# Side-chain replacements in a minibinder against a Roadblock/LAMTOR2 protein

The surface covered by the binder lay along a helix near the C-terminus of a bacterial Roadblock/LAMTOR2 domain-containing protein, and extended onto neighbouring loops. This helix carried glycine, tryptophan and isoleucine near its start, and several lysines farther along. The binder was a helical miniprotein of 67 residues.

Target sequence: MTEIQKILAEFTNIEGVHTACLVGRDGFLLDSLARAGIDSEMIGAIASSGFGSAESMGNQLGQGDLRMTMFEFANGPVMFAPVGEEAFLVIVADQETNLGWIRISIKKNSKKIQQVAAL

Starting binder sequence: EPKPNVKTEDELEDYFYDRLAEAYVRRGLSGKDGWAAIDEAEAAFKRLQEADKDPQAVAIAVQELFA

Predicted starting complex, target first:
């Protein structure tokens, strides 16, 4: 496993979390741990549009910097969180996951990911 | 309960978030109440860091915060 993947494993070790991706804001996948059958590169391309729109919405509304976005889907949440100026995380989980634990792990690991990925 | 052994700011942040994660899981927090608990814990951690520049002293205070 890469050094980035070792950190992403802290997310997939959370009950219900099955996919963690580090994506450049330009949509390029930097690294991932994903459930079999998931196309992480396609997720990266799609997620970057959503992340950019969320940032733009916050800025236009005067809400400041984006800390995290969550989409609640029927089968579970998809969460995006910034990692420095150049990247963001995509976390995909089942409905029964612990959202607080995911948020804690994002805050714990954001700086470590930046250092390891040279961001 | 053994004292933490924390020498750097990076070790202190790891210690805090590890203790927070343990407390969160042990208490079964979720949803809105869990989010508020995280925010409150982080605010307390910042106040402890501002009050003392010694990472080990702050880690001891963090241990007491989650005791």
């Amino acid at each position: 496993m890469t050094e980035i993947q070792k950190i992403l494993a802290e997310f997939t070790n959370i009950e219900g979390v099955h996919t963690a991706c580090l994506v450049g804001r330009d949509g390029f996948l930097l690294d991932s741990l994903a459930r079999a059958g998931i196309d992480s590169e396609m997720i990266g391309a799609i997620a970057s549009s959503g992340f950019g729109s969320a940032e733009s919405m916050g800025n236009q509304l005067g809400q400041g910097d984006l800390r995290m976005t969550m989409f609640e889907f029927a089968n579970g949440p998809v969460m995006f969180a910034p990692v420095g100026e150049e990247a963001f995380l995509v976390i995909v989980a089942d409905q029964e996951t612990n959202l607080g634990w995911i948020r804690i792990s994002i805050k714990k690991n954001s700086k470590k990911i930046q250092q390891v990925a040279a961001l | 309960e053994p004292k933490p052994n924390v020498k750097t700011e990076d070790e202190l942040e790891d210690y805090f978030y590890d203790r927070l994660a343990e407390a969160y899981v042990r208490r079964g927090l979720s949803g809105k109440d869990g989010w508020a608990a995280i925010d409150e814990a982080e605010a307390a951690f910042k106040r402890l860091q501002e009050a003392d520049k010694d990472p080990q002293a702050v880690a001891i205070a963090v241990q007491e915060l989650f005791a």

All structures were predicted, and every binding outcome was computed from their interfaces rather than measured. Each mutant was made from, and compared with, the best design up to that point, termed the baseline. Replacements always refer to the binder.

## Mutant 1

With p.Ala21Leu, p.Val25Ile and p.Lys53Pro, the complex was predicted to form far more readily. The starting design could not be placed reliably on the target, but now Leu21, in the binder's first helix, rested against target Trp101 and Ile104, and Ile25, one turn along, also met Trp101. Pro53 lay in a loop without persistent target contact. The larger aliphatic side chains probably covered the hydrophobic patch better, although no replacement was tested alone. This mutant became the baseline.

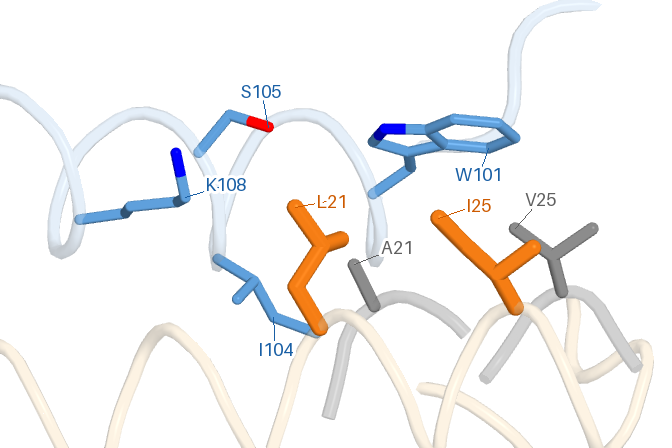
Replacements p.Ala21Leu and p.Val25Ile, with old side chains in gray, new ones in orange, and target Trp101, Ile104, Ser105 and Lys108 in blue. In every panel, a dashed line is a polar contact in that particular model; the text counts only contacts that most of the models share.

## Mutant 2

With p.Leu20Lys, p.Ile25Val, p.Asp39Pro and p.Glu42Asp, predicted affinity fell sharply, and no reliable complex emerged. In the baseline, binder Leu20 and Ile25 had touched target Ile104 and Trp101 respectively, while Asp39 and Glu42 formed salt bridges with target Arg103, Glu42 also reaching Lys107. A charge beside the hydrophobic patch, a proline within the second helix or the shortened side chains could each have been responsible. None was kept.

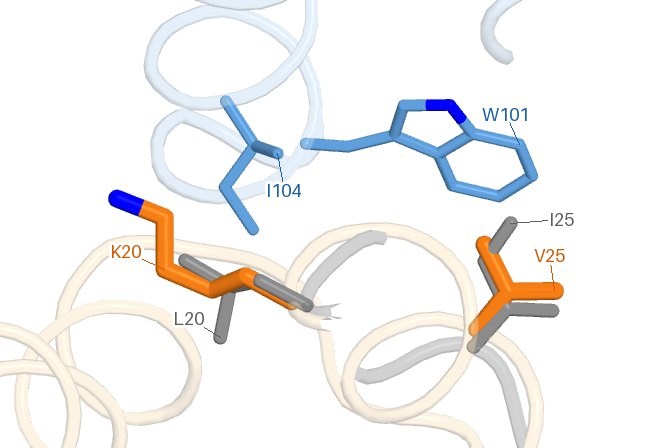
Replacements p.Ile25Val and p.Leu20Lys, superimposed on the earlier pose beside target Trp101 and Ile104.

## Mutant 3

Modelled binding with p.Tyr24Leu worsened greatly, and the baseline stood. Binder Tyr24 had hydrogen-bonded to target Asn98 and lain against Asn98, Gly100, Trp101 and Ile104; with leucine, the binder had no well-defined placement. Hydrophobicity alone thus seemed insufficient, perhaps because a flat ring suits the surface left open by glycine better than a branched chain does.

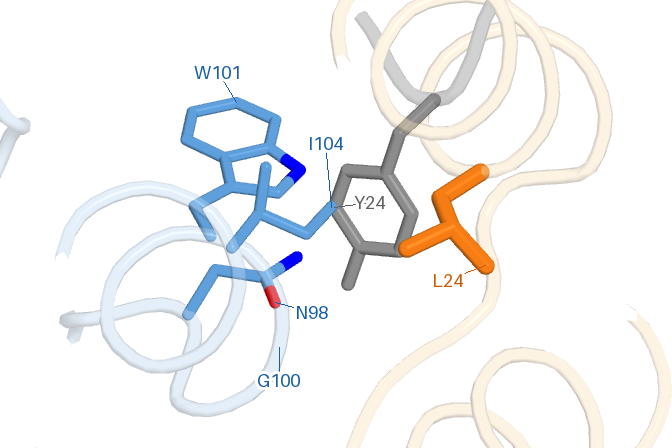
Replacement p.Tyr24Leu with target Asn98, Gly100, Trp101 and Ile104.

## Mutant 4

Engineering p.Ala23Ser into the binder made it a tighter predicted partner. Neither alanine nor the more polar serine at this first-helix position touched the target consistently, so the contacts did not explain the gain. Ser23 was carried forward.

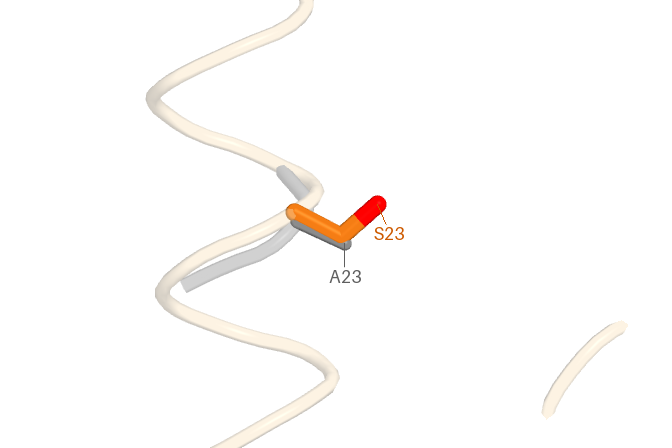
Replacement p.Ala23Ser, with no target residue near enough to be drawn.

## Mutant 5

Introducing p.Ser30Thr greatly decreased computed affinity. Both residues only grazed target Asn98, leaving the loss unexplained by contacts. The β-branch of threonine may have disfavoured the conformation of the loop joining the binder's first two helices. Serine was retained.

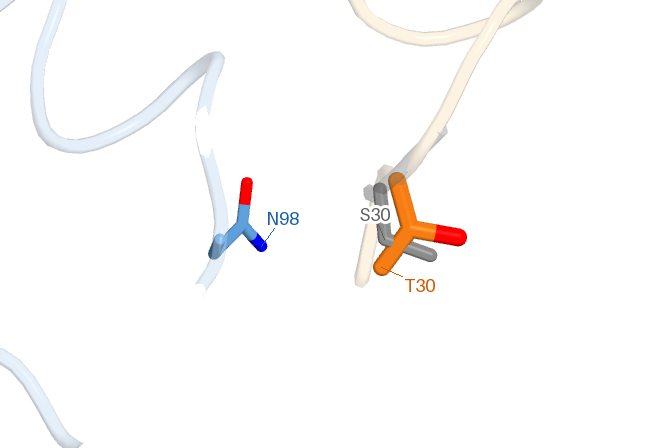
Replacement p.Ser30Thr beside target Asn98.

## Mutant 6

After p.Tyr24Asn, p.Ser30Asn, p.Trp35Met and p.Ile38Asp, the complex was expected to form far less readily. No dependable arrangement remained. Binder Trp35 had covered target Met68, Leu99, Gly100 and Arg103, and binder Ile38 had met Gly100, Arg103 and Ile104. Removing two aromatic side chains while placing a carboxylate against nonpolar surface plausibly dismantled the centre of the interface, though the effects were inseparable. The baseline was unchanged.

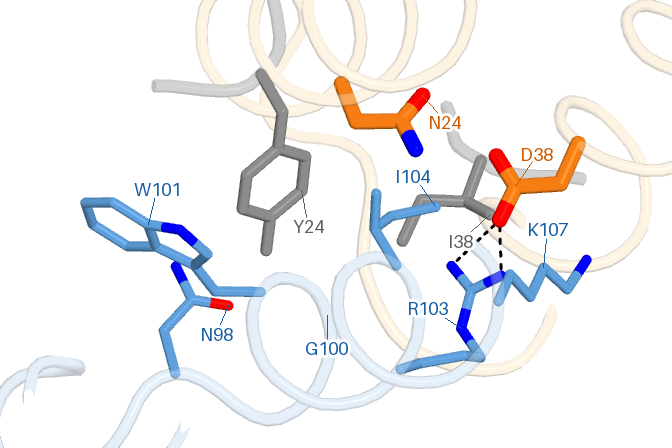
Replacements p.Tyr24Asn and p.Ile38Asp with target Asn98, Gly100, Trp101, Arg103, Ile104 and Lys107.

## Mutant 7

With p.Ile25Glu, p.Ser30Leu and p.Glu50Lys, predicted affinity dropped steeply, and the binder's position became uncertain. Ile25 had lain against target Trp101, where glutamate would probably be costly to strip of water. However, binder Ser30 had already proved sensitive, and an indirect effect from Glu50, which lacked regular target contact, could not be excluded. The mutant was discarded.

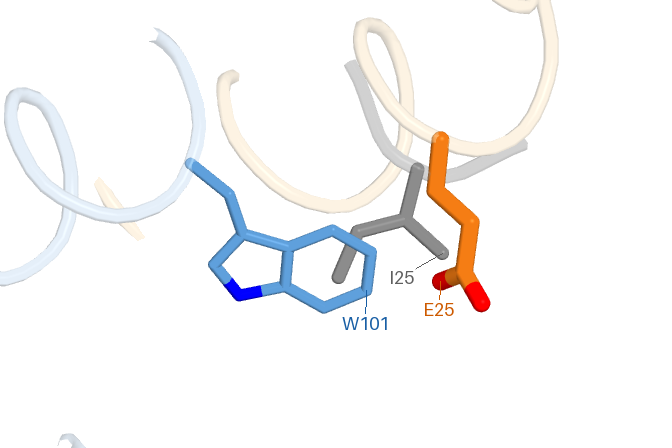
Replacement p.Ile25Glu beside target Trp101.

## Mutant 8

Computed binding with p.Lys3Pro improved. This position in the binder's N-terminal loop made no lasting target contact before or after. Proline may have stiffened the terminus, or losing a positive charge may have suited the basic target surface, but the contacts offered no explanation. Pro3 joined the baseline.

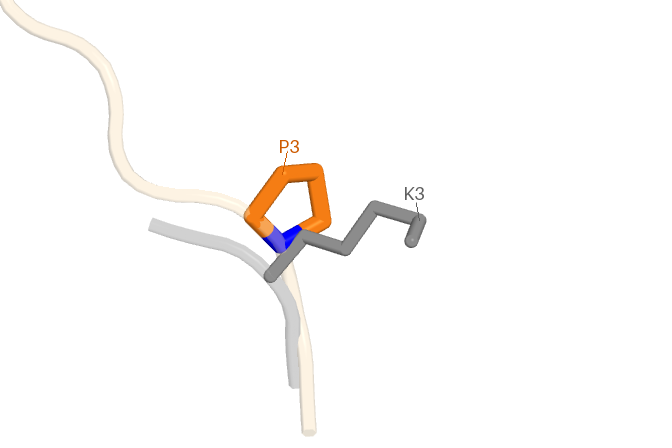
Replacement p.Lys3Pro, with no target residue in range.

## Mutant 9

Carrying p.Leu48Arg, the binder was predicted to be a much looser partner. Neither side chain at this second-helix position engaged the target steadily, so any cause was presumably indirect, such as altered packing within the binder. The baseline kept leucine.

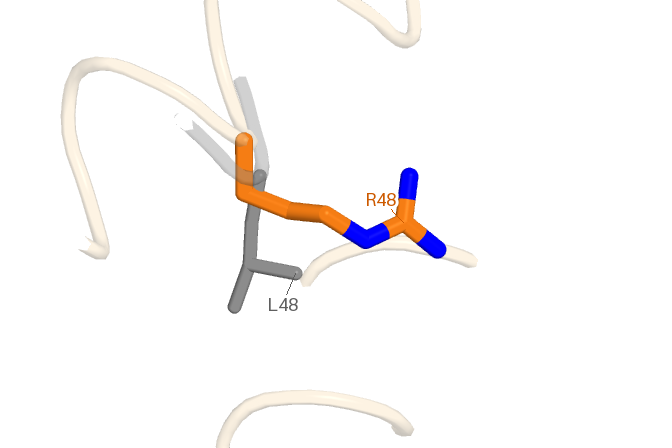
Replacement p.Leu48Arg, with the old binder superimposed on the new pose and no target residue nearby.

## Mutant 10

Introducing p.Ala37Val strongly decreased modelled affinity. Position 37 had no stable target contact in either form, but the interface shifted elsewhere. Binder Asp14 gained a salt bridge to target Lys112, and Glu42 settled against target Lys107. Meanwhile, binder Leu21 left target Lys108, and Tyr24 lost both its hydrogen bond and its packing with target Asn98. The bulkier valine may have nudged the binder's helices. The baseline stood.

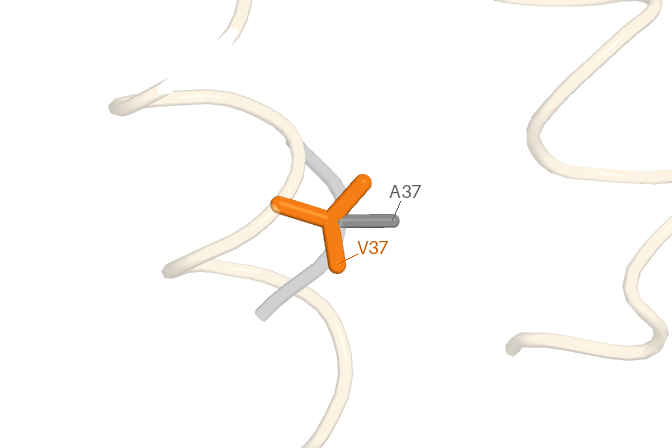
Replacement p.Ala37Val, with no target residue close enough to show.

## Mutant 11

Following p.Tyr17Phe, p.Asp18Asn and p.Leu20Met, the complex was predicted to form much less readily, with no credible binding mode. Binder Tyr17 had lain along target Lys107 and Lys108, Asp18 had brushed Lys108, and Leu20 had met Ile104. Though conservative, the replacements together removed a hydroxyl and a negative charge near the lysines and made a hydrophobic contact more flexible, any of which might have mattered. They were dropped.

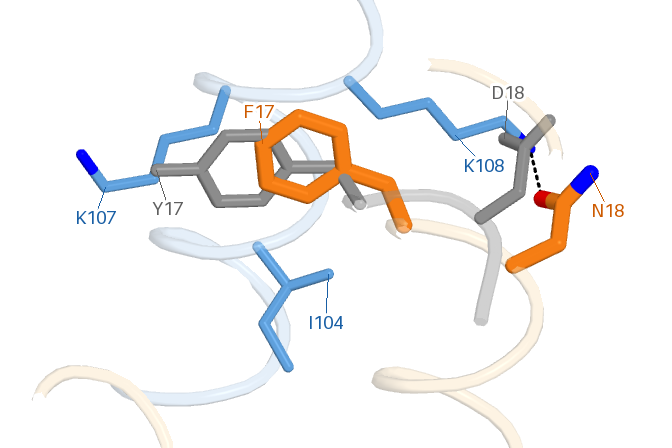
Replacements p.Tyr17Phe and p.Asp18Asn with target Ile104, Lys107 and Lys108.

## Mutant 12

With p.Asp14Gln, p.Leu20Ile and p.Tyr24Val, computed affinity fell far below the baseline, which was retained. Binder Asp14 had only skimmed target Lys108, whereas Leu20 and Tyr24 had both covered target Ile104. The mutant could not be positioned reliably, consistent with a need for the tyrosine ring, although two new β-branched residues might also have weakened the helix.

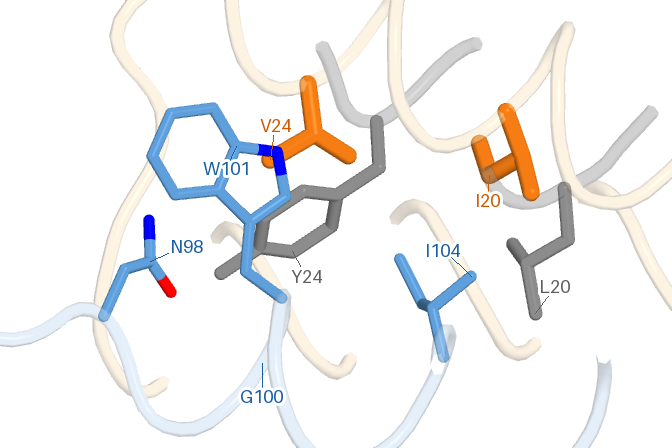
Replacements p.Tyr24Val and p.Leu20Ile with target Asn98, Gly100, Trp101 and Ile104.

## Mutant 13

Predicted binding with p.Leu21Ser, p.Tyr24Leu, p.Arg27Lys and p.Trp35Asp worsened severely, leaving no convincing complex. Binder Arg27 had made no regular target contact, but Leu21, Tyr24 and Trp35 had together enclosed the start of the target helix. Smaller or polar substitutes probably left too little nonpolar surface to bury there. None was adopted.

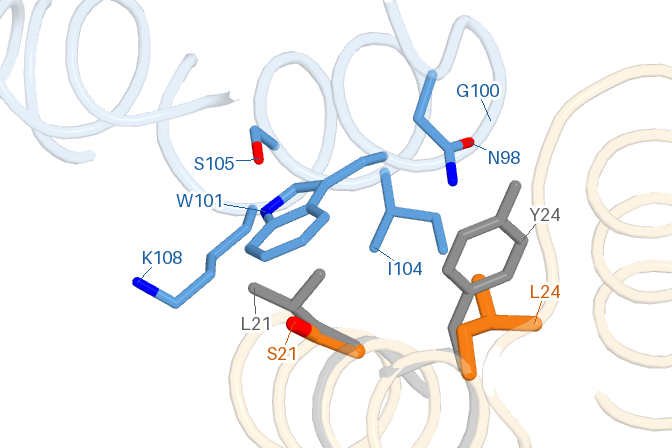
Replacements p.Tyr24Leu and p.Leu21Ser, overlaid on the earlier pose with target residues including Asn98, Trp101, Ile104 and Lys108.

## Mutant 14

Engineering in p.Glu13Asp, p.Leu20Tyr, p.Leu29Ile and p.Asp39Glu gave a far looser predicted partner. The shorter Asp13 lost the salt bridge to target Lys111, and Ile29 lost a backbone hydrogen bond to target Asn98. Tyr20 still met target Ile104, while Glu39 paired with target Arg67 and Lys107 instead of Arg103.

Elsewhere, binder Asp14 gained a bridge to target Lys112, and Trp35 reached target Arg67 and Ile106. Binder Asp10, however, lost its bridge to target Lys111, and Leu21 and Tyr24 lost packing against target Lys108 and Asn98 respectively. The new contacts apparently did not compensate, and the baseline stood.

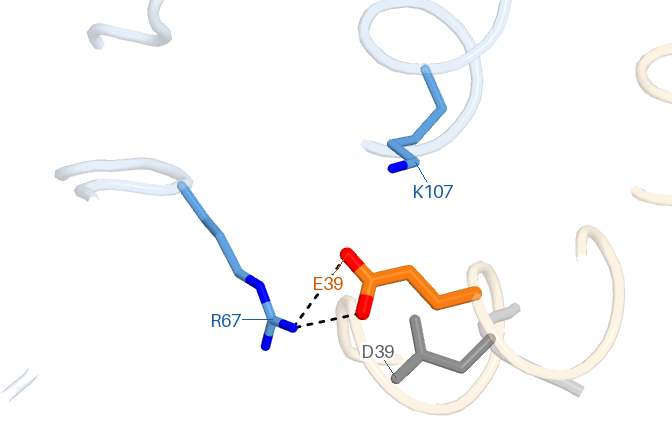
Replacement p.Asp39Glu with target Arg67 and Lys107, the old binder overlaid on the new pose.

## Mutant 15

Introducing p.Glu13Trp, p.Ala37Val, p.Phe45Leu and p.Leu48Arg increased predicted affinity, and all four entered the baseline. None of the new side chains touched the target consistently, and position 13 gave up its salt bridge to target Lys111. However, binder Ser30 now made a backbone-to-backbone hydrogen bond with target Leu99, the Gly31 backbone bonded to target Arg103, and Asp14 paired with target Lys112. As in mutant 10, binder Leu21 parted from target Lys108, and Tyr24 from target Asn98.

Val37 and Arg48 had each been strongly unfavourable alone, so their effects depended on context. Repacking within the binder may have seated its loop more closely on the target, but no single replacement could be credited.

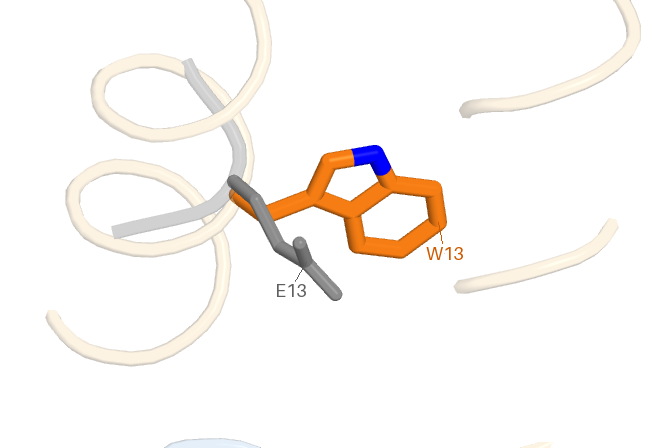
Replacement p.Glu13Trp, with the old binder overlaid on the new pose and no target residue in range.

## Mutant 16

With p.Tyr24Arg, the complex was expected to form far less readily. Tyr24 had covered target Gly100 and Ile104, whereas arginine kept only Ile104. Binder Leu29 moved onto Gly100, and Ser30 lost its backbone bond to target Leu99. Because the baseline already lacked the hydrogen bond from Tyr24 to target Asn98, the tyrosine's value probably lay largely in its ring. It was retained.

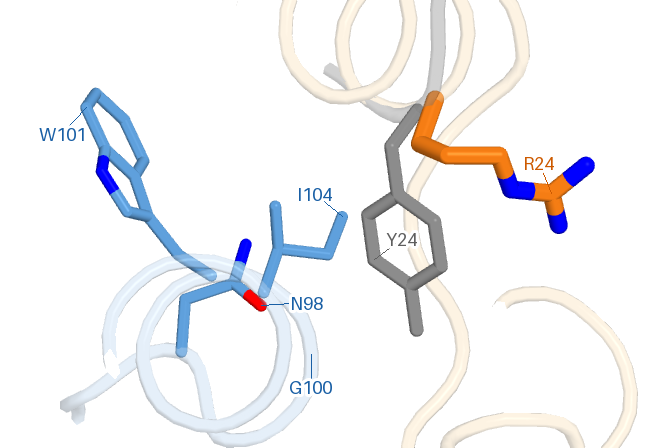
Replacement p.Tyr24Arg with target Asn98, Gly100, Trp101 and Ile104.

## Mutant 17

With p.Asp10Ser, p.Leu21Ala and p.Ser30Phe, modelled affinity fell steeply. Ser10 lost the salt bridge to target Lys111, and Ala21 reached target Ile104 but no longer Trp101. Phe30 leaned on target Asn98, with the backbone bond to Leu99 gone. Binder Leu29 also lost its bond to Asn98, although Tyr17 gained contact with target Ile104. Losses in charge pairing, packing and loop bonding may all have contributed, and the mutant was set aside.

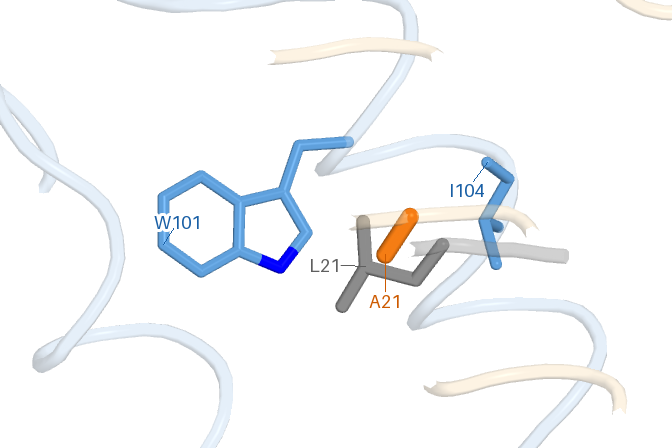
Replacement p.Leu21Ala with target Trp101 and Ile104.

## Mutant 18

Computed binding with p.Leu21Val, p.Leu29His, p.Trp35Asp and p.Glu42Gln worsened greatly, and no trustworthy placement remained. Binder Trp35 had rested against target Arg67, Arg103 and Lys107, and Glu42 had paired with Lys107. Aspartate matched those residues in charge, but probably could not replace a broad indole lying along their side chains. Positions 21 and 29 had also held target contacts, so the cause was unresolved. The baseline stood.

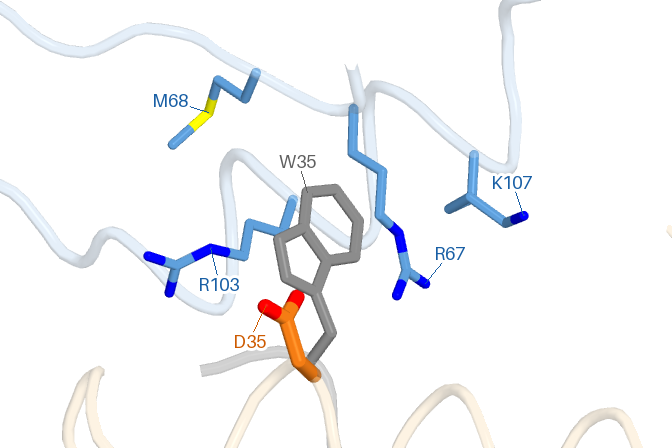
Replacement p.Trp35Asp, superimposed on the earlier pose with target Arg67, Met68, Arg103 and Lys107.

## The resulting design and the target's preferences

Mutant 15 was the best design overall, with a confidently modelled interface and far better predicted binding than the start. It carried p.Lys3Pro, p.Glu13Trp, p.Ala21Leu, p.Ala23Ser, p.Val25Ile, p.Ala37Val, p.Phe45Leu, p.Leu48Arg and p.Lys53Pro.

Final binder sequence: EPPPNVKTEDELWDYFYDRLLESYIRRGLSGKDGWAVIDEAEAALKRRQEADPDPQAVAIAVQELFA

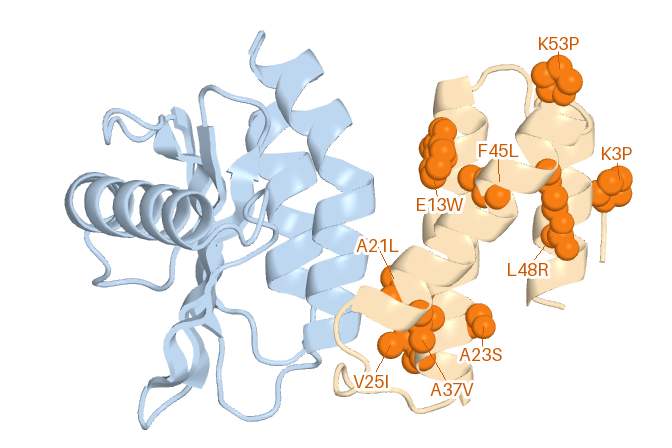
The final complex, with the target in pale blue, the binder in pale orange and side chains that differ from the start as orange spheres.

The predictions favoured a hydrophobic centre over target Gly100, Trp101 and Ile104, built from large aliphatic side chains at binder positions 20, 21, 25 and 38 and tyrosine at 24. Binder Tyr17 and Trp35 laid further aromatic surface against the target's long basic side chains. Around these, the favoured design placed acids: binder Asp10, Asp14, Asp18, Asp39 and Glu42 paired with target Lys111, Lys112, Lys108, Arg67 and Lys107 respectively. The backbone of binder residues 29 to 31 bonded to target Asn98, Leu99 and Arg103, with serine preferred at 30. Among these positions, only 24 and 30 were tested singly, so the other preferences remained inferences.

The predictions disfavoured losing the ring at 24 or enlarging residue 30, as well as combinations that shrank the hydrophobic centre, put charge into it or placed proline in the second helix. Replacements away from the interface could help or harm, and some were favoured only in combination.